Engineer: A histidine surrounded by methionines marks this site on a DUF305 domain-containing protein from Azospirillaceae.

The target sequence is: MVTAVHQGTQAHQGMMQRGLMSNSPGSQAMMGAMQKMQQSMIAQPMTGDIDHDFASMMRKHHRGAVDMARAELQNGRDPEFQKMARKIITDQEKEIRQLDRWLARHPGKPPQS

The starting minibinder, 71 residues long, is: SSFSSPAFEFVARALARSSPFGEILLKKLEELRKDEEVQALAKSVDKGDSEALGKLMKAFAQAEKEVFQSL

Computed backbone of the complex, before any changes:
Amino acid sequence: MVTAVHQGTQAHQGMMQRGLMSNSPGSQAMMGAMQKMQQSMIAQPMTGDIDHDFASMMRKHHRGAVDMARAELQNGRDPEFQKMARKIITDQEKEIRQLDRWLARHPGKPPQS
Amino acid sequence: SSFSSPAFEFVARALARSSPFGEILLKKLEELRKDEEVQALAKSVDKGDSEALGKLMKAFAQAEKEVFQSL
């Protein structure tokens, strides 16, 4: 039901769905990347510094998006999906570097014990 | 339907913008605006509760997995 309600926005979603429709190695790799991302976010300890904790969690999510895009590059064959995957990697890796620089300047404020 | 929280808005937009699912994820996250547990987490984040932030972001990541599984 929810997917039917969102038909008008599924043009971009259709590309992802075609890449995920089978139990192919590409579909399994993308599912694994999503699951790994989820588990890394679940395991992320909170320091009590809300800005630091946000940045750390976003970095985990960005890594997952890169991993999913790499699965498309390694296993997909559609040139438009390949181009989109390369853009995702470029944009998300740039943001990961930005998050890393911010985290290096703001190592957090937790009690050290 | 009109629950409003700076934390909800900020986190939802940040995750949707950085997701391969884009606007579809954002629409899925908007459905969570009605969820009482999500509202409570967002209110706690608005007060600076970092543990609530982690739980809120985990709830949004679960919604992202559900988007993937519905494809």

How do they meet?

Analyst: All structures and outcomes here are computed predictions about the interface, not measurements. The binder's Ser18 and Glu64 hydrogen-bond to that histidine, target His61, while binder helices 1 and 4 cover the target's Phe54 and nearby methionines. Each trial edits the incumbent, the best design so far.

Engineer: What happens to binding when the binder carries Ile24→Tyr?

Analyst: It probably deteriorates. Neither side chain at this helix 2 position keeps steady contact with the target, so the contacts don't explain the loss.

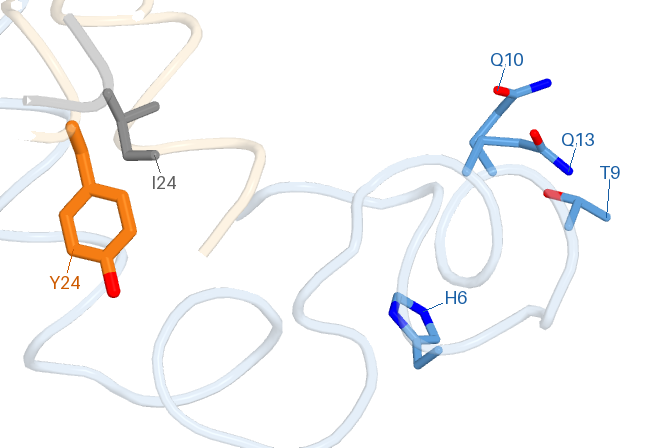
Ile24→Tyr near target Thr9 and Gln13, with the old side chain gray, the new one orange and target residues blue. Each close-up shows one of several predicted models, with close polar atoms joined by dashes; the text follows the consensus of the predictions, so the two can differ.

Engineer: What's the binding outcome of Ile24→Pro?

Analyst: A predicted reduction. Proline finds no lasting partner either, while binder Ala14 loses target Phe54 and binder Pro20 loses target Ala65. Lacking a backbone NH, proline may distort helix 2.

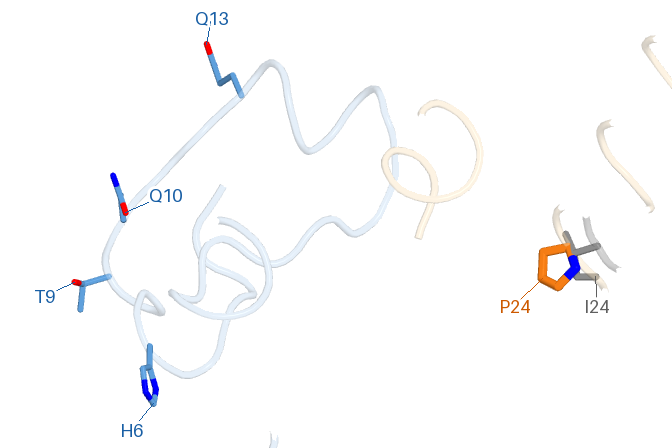
Ile24→Pro near target His6, Thr9, Gln10 and Gln13.

Engineer: Is Val67→Thr an upgrade?

Analyst: No, a predicted downgrade. Neither residue steadily engages the target from this spot in helix 4, but binder Ala14 slips off target Phe54. The added hydroxyl might disturb the binder's own packing.

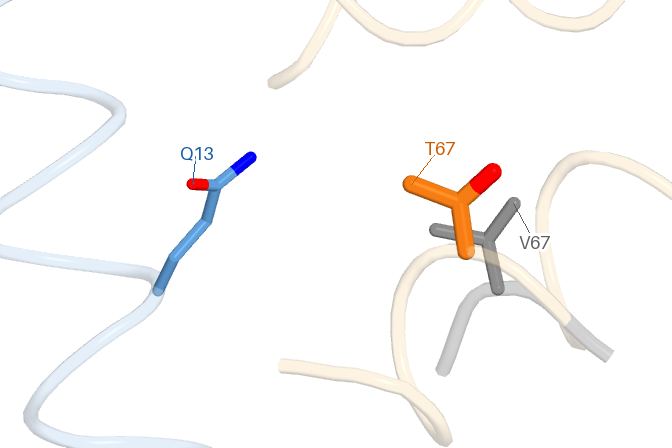
Val67→Thr near target Gln13.

Engineer: What happens to binding with Glu64→Arg?

Analyst: It probably deteriorates sharply. The helix 4 glutamate lies against target His61 and hydrogen-bonds to it, whereas the variant cannot be placed reliably. Arginine is longer, positive and a hydrogen-bond donor, so it likely cannot replace an acceptor.

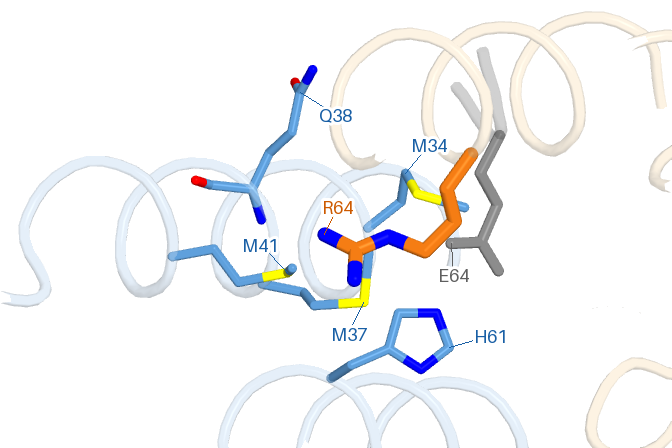
Glu64→Arg overlaid on the incumbent's pose, near target Met34, Met41 and His61.

Engineer: What's the outcome of Met57→Arg + Val67→Asp?

Analyst: A large predicted reduction, with no dependable binding arrangement. Binder Met57 nestles against the target's Phe54, Met57 and Met58, an oily patch likely to resist a charge. Position 67 has no steady partner to lose, but both edits add charged groups to helix 4, and neither can be blamed alone.

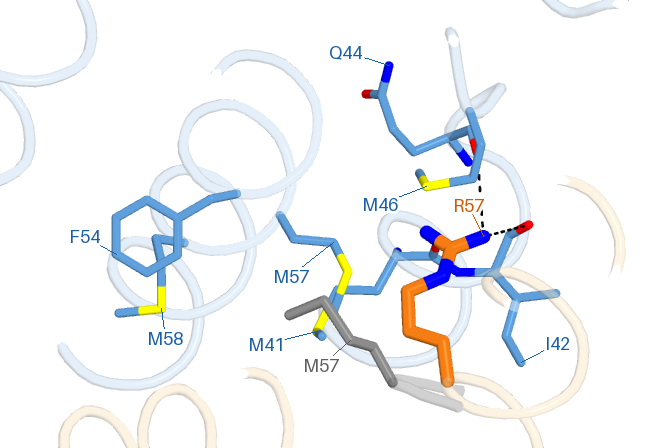
Met57→Arg near target Phe54, Met57 and Met58.

Engineer: Is Asp49→Leu an upgrade?

Analyst: No, a steep predicted downgrade. This loop aspartate only grazes target Ile50, yet leucine leaves the binder's placement uncertain. So faint a contact explains little, though aspartate may help shape the turn into helix 4.

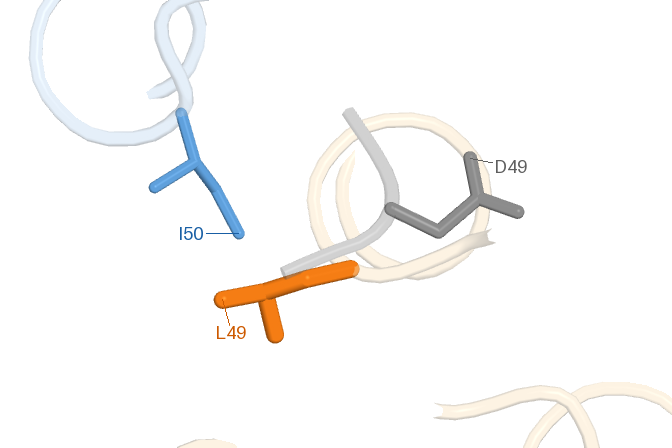
Asp49→Leu overlaid on the incumbent's pose, beside target Ile50.

Engineer: What happens when the binder carries Phe10→Tyr?

Analyst: Binding probably improves, and this becomes the incumbent. Either ring reaches from helix 1 to target Phe54. Tyrosine's hydroxyl may suit a partly exposed edge, but the contacts don't show why it helps: binder Ala14 actually loses its packing with target Phe54, as does binder Lys65 with target Gln38.

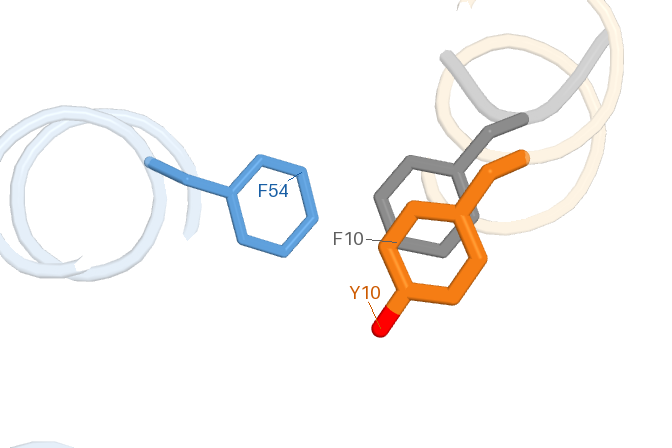
Phe10→Tyr beside target Phe54.

Engineer: What's the binding outcome of Ser18→Lys?

Analyst: A large expected reduction. The helix 1 serine hydrogen-bonds to target His61, while the lysine variant has no convincing fit. A long, charged chain probably overshoots where a short hydroxyl reaches neatly.

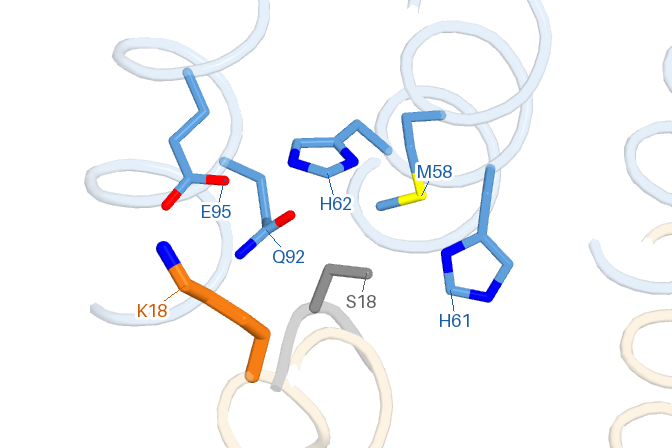
Ser18→Lys overlaid on the incumbent's pose, near target His61, His62 and Glu95.

Engineer: Is Leu53→Val an upgrade?

Analyst: No, a major predicted downgrade, with the docking left in doubt. Leucine extends from helix 4 to target Asp53 and Phe54. Valine is also hydrophobic, but it is shorter and less comfortable in helices, and either could matter.

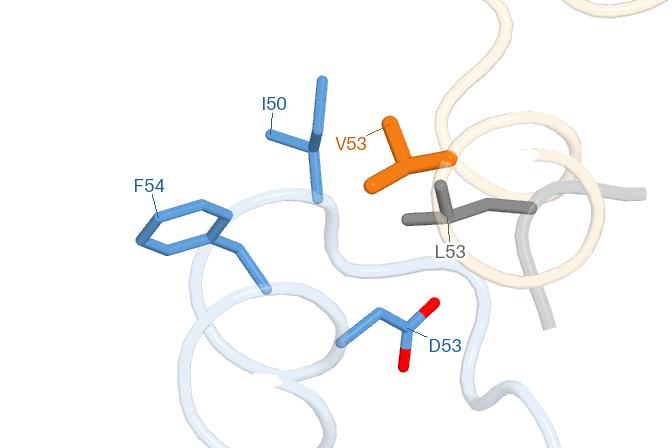
Leu53→Val near target Ile50, Asp53 and Phe54.

Engineer: What happens to binding with Ser70→Tyr?

Analyst: It probably deteriorates greatly. At the end of helix 4, neither serine nor tyrosine consistently touches the target, so the contacts leave this unexplained.

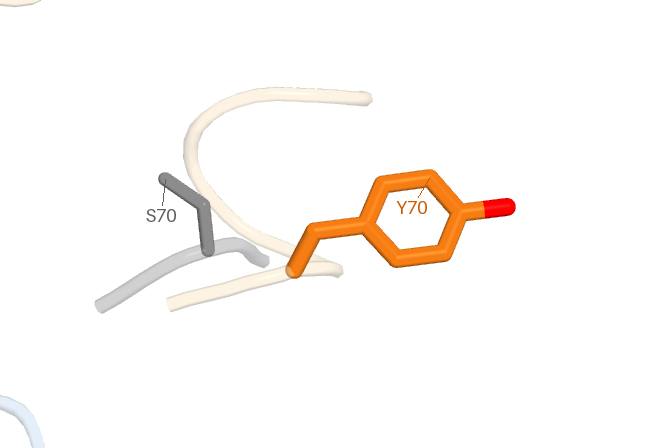
Ser70→Tyr, with no target residue close enough to draw.

Engineer: What's the outcome of Leu15→Gly + Lys58→Arg?

Analyst: A large predicted reduction. In helix 4, lysine hydrogen-bonds to the backbone of target Ile42, and arginine extends that to target Met41 and Gln44. In helix 1, however, leucine covers target Met58 and His61, while glycine scarcely reaches the histidine. Binder Ser18 loses its bond to that ring, binder Glu64 stops packing against it, and binder Met57 leaves target Phe54. A cavity or a loosened helix may outweigh the new bonds, though this trial cannot separate the edits.

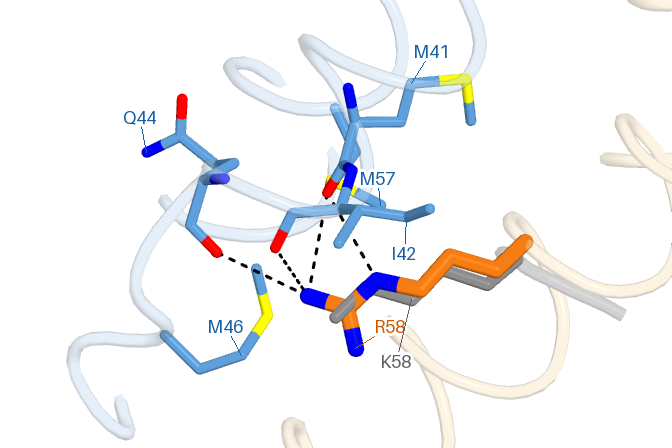
Lys58→Arg near target Met41, Ile42 and Gln44.

Engineer: Is Leu15→Ile + Ile24→Trp an upgrade?

Analyst: No, a modelled downgrade. Isoleucine keeps leucine's contacts with target Met58 and His61, and tryptophan merely brushes target Thr9 from a previously unengaged position. Binder Lys58 loses its bond to the backbone of target Ile42. Either change in shape might unsettle the fit.

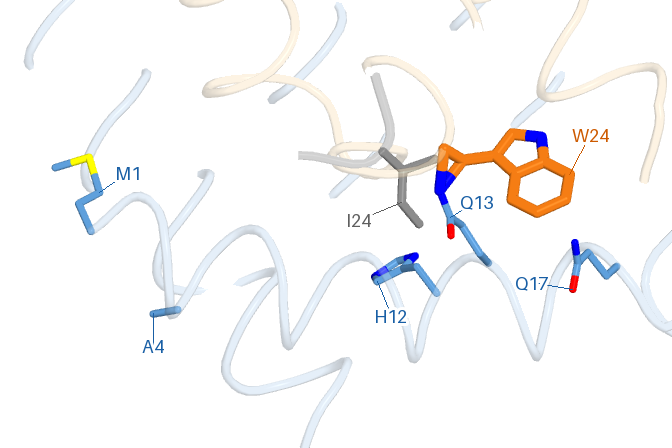
Ile24→Trp near target His12, Gln13 and Gln17.

Engineer: What happens with Ala14→Gly + Arg17→Tyr?

Analyst: Binding probably deteriorates. In helix 1, alanine's packing against target Met58 fades to a light touch, and arginine's salt bridge to target Glu95 gives way to tyrosine resting on target Gly8. The binder shifts, gaining contacts near the target's N-terminus but losing the bond from its own Gln62 to target Gln38. Lost charge pairing or a more flexible helix could be responsible.

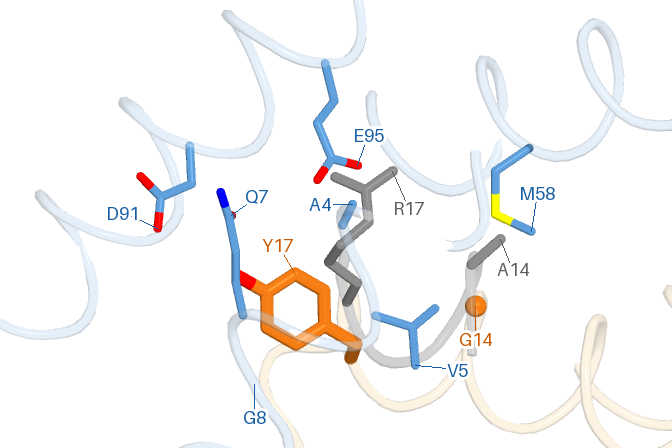
Ala14→Gly + Arg17→Tyr near target Val5, Gly8, Met58 and Glu95.

Engineer: What's the outcome of Ser18→Trp + Leu71→Tyr?

Analyst: A severe predicted reduction, with no trustworthy placement. In the incumbent, the serine bonds to target His61 and the terminal leucine lies against target His12. Tryptophan may crowd the site, as lysine seems to at position 18, but the tyrosine could contribute too.

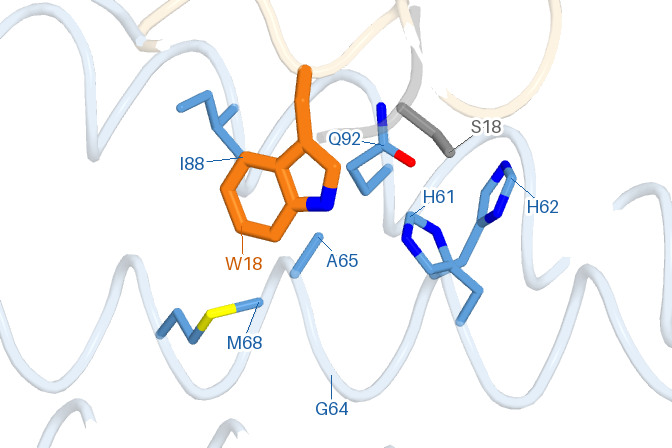
Ser18→Trp overlaid on the incumbent's pose, near target His61, His62 and Ala65.

Engineer: Is Ser50→Arg an upgrade?

Analyst: No, a large computed downgrade. At the start of helix 4, serine tucks against target Gly48 and Ile50 and hydrogen-bonds to target Asp53. Arginine could in principle pair with that aspartate, but the complex becomes uncertain, suggesting too little room.

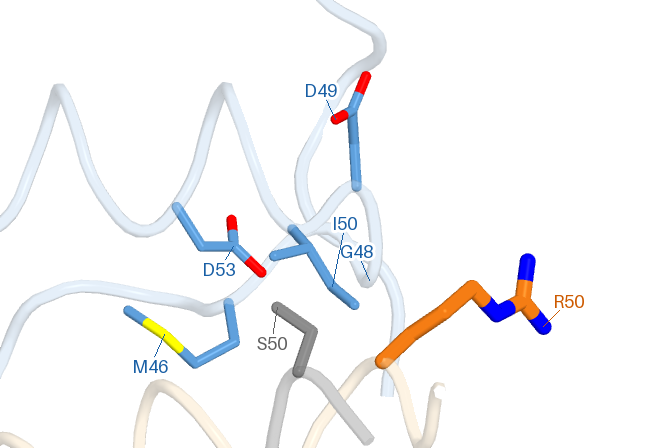
Ser50→Arg near target Gly48, Ile50 and Asp53.

Engineer: What happens when the binder carries Gly48→Lys?

Analyst: Binding probably improves, and Lys48 joins Tyr10 in the incumbent. The loop glycine hardly reaches target Ile50, whereas lysine packs against it, plausibly through the hydrocarbon stretch of its side chain.

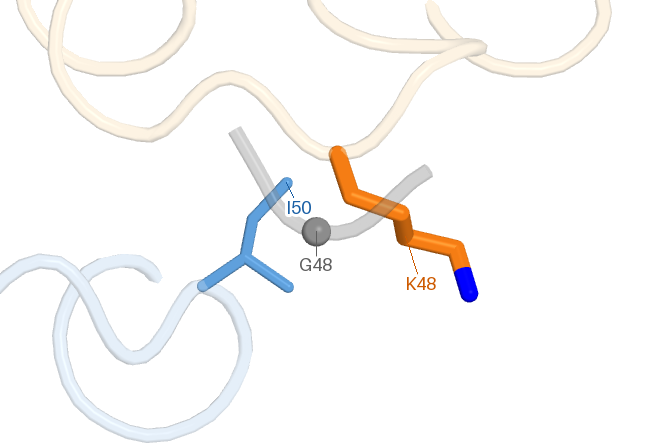
Gly48→Lys beside target Ile50.

Engineer: What's the outcome of Leu15→Met + Lys58→Arg?

Analyst: A predicted improvement, and both edits enter the incumbent. Methionine stays against target His61, though it gives up target Met58. Arginine again adds bonds to the backbone of target Met41 and Gln44, keeps target Ile42, and trades packing on target Met57 for Met41. Its broad, donor-rich tip suits backbone carbonyls. The same bonds accompany a loss when binder residue 15 is glycine, so bulk there seems to matter, but neither edit earns sole credit.

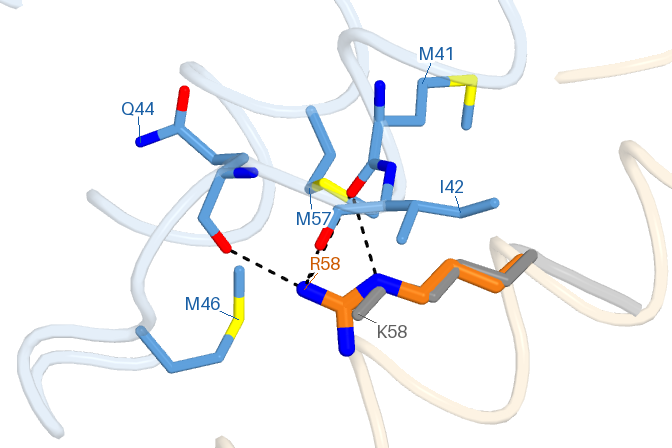
Lys58→Arg beside target Met41, Ile42, Gln44 and Met57.

Engineer: Is Lys48→Trp an upgrade?

Analyst: No, a heavy predicted downgrade. Tryptophan only skims target Ile50, where lysine packs, and the binder moves. New contacts form, including binder Val11 with target Phe54, but binder Ser18, Pro20 and Met57 lose their packing against target His62, Ala65 and Phe54, respectively. The rigid ring may not fit where a flexible chain does.

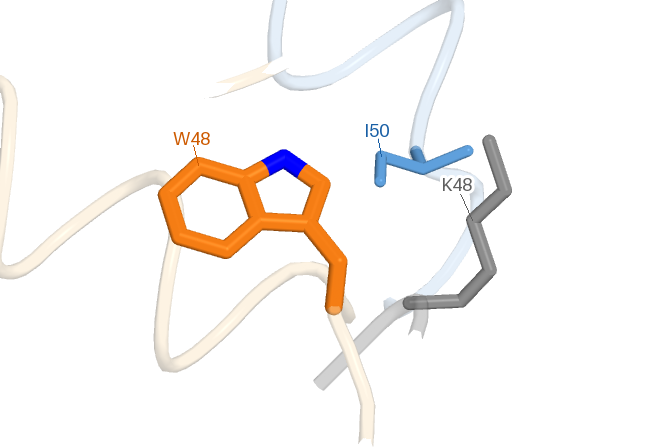
Lys48→Trp beside target Ile50, with the old binder overlaid on the new pose.

Engineer: Which design comes out best overall?

Analyst: The one carrying Phe10→Tyr + Leu15→Met + Gly48→Lys + Lys58→Arg. It is predicted to bind far better than the start, with a confidently modelled interface.

Its sequence is: SSFSSPAFEYVARAMARSSPFGEILLKKLEELRKDEEVQALAKSVDKKDSEALGKLMRAFAQAEKEVFQSL

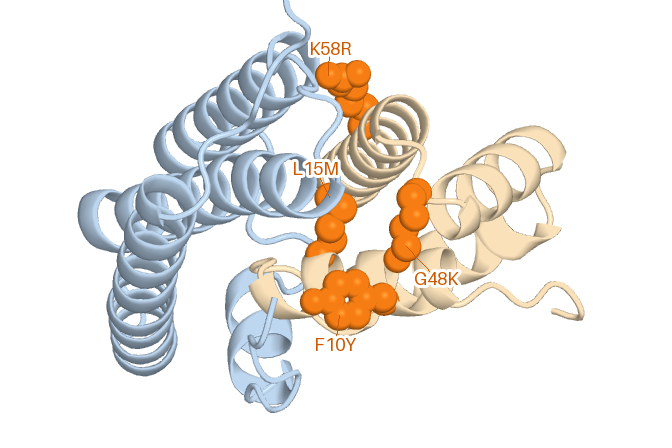
The final complex, with the target pale blue, the binder pale orange and side chains that differ from the start as orange spheres.

Engineer: What does this target want from a binder?

Analyst: Around target His61, the predictions favor a small hydroxyl at binder position 18, a carboxylate at 64 and a substantial hydrophobic chain at 15. Over the target's Phe54 patch, they favor binder Tyr10, Leu53 and Met57, while binder Phe21 and Phe68, both unedited, cover further methionines.

They also favor a compact binder Ser50 bonding to target Asp53, a flexible binder Lys48 against target Ile50, and binder Arg17 paired with target Glu95. Binder Arg58, bonding to the target's backbone, is favored in combination with binder Met15.

The predictions discourage bulk at binder positions 18 and 50, tryptophan at 48, a shorter chain at 53 and reversed charge at 64. Paired edits also caution against charge at 57 and glycine in helix 1. Even positions with little target contact deserve care, since every variant changing binder residue 24, 49, 67 or 70 is predicted to bind less well.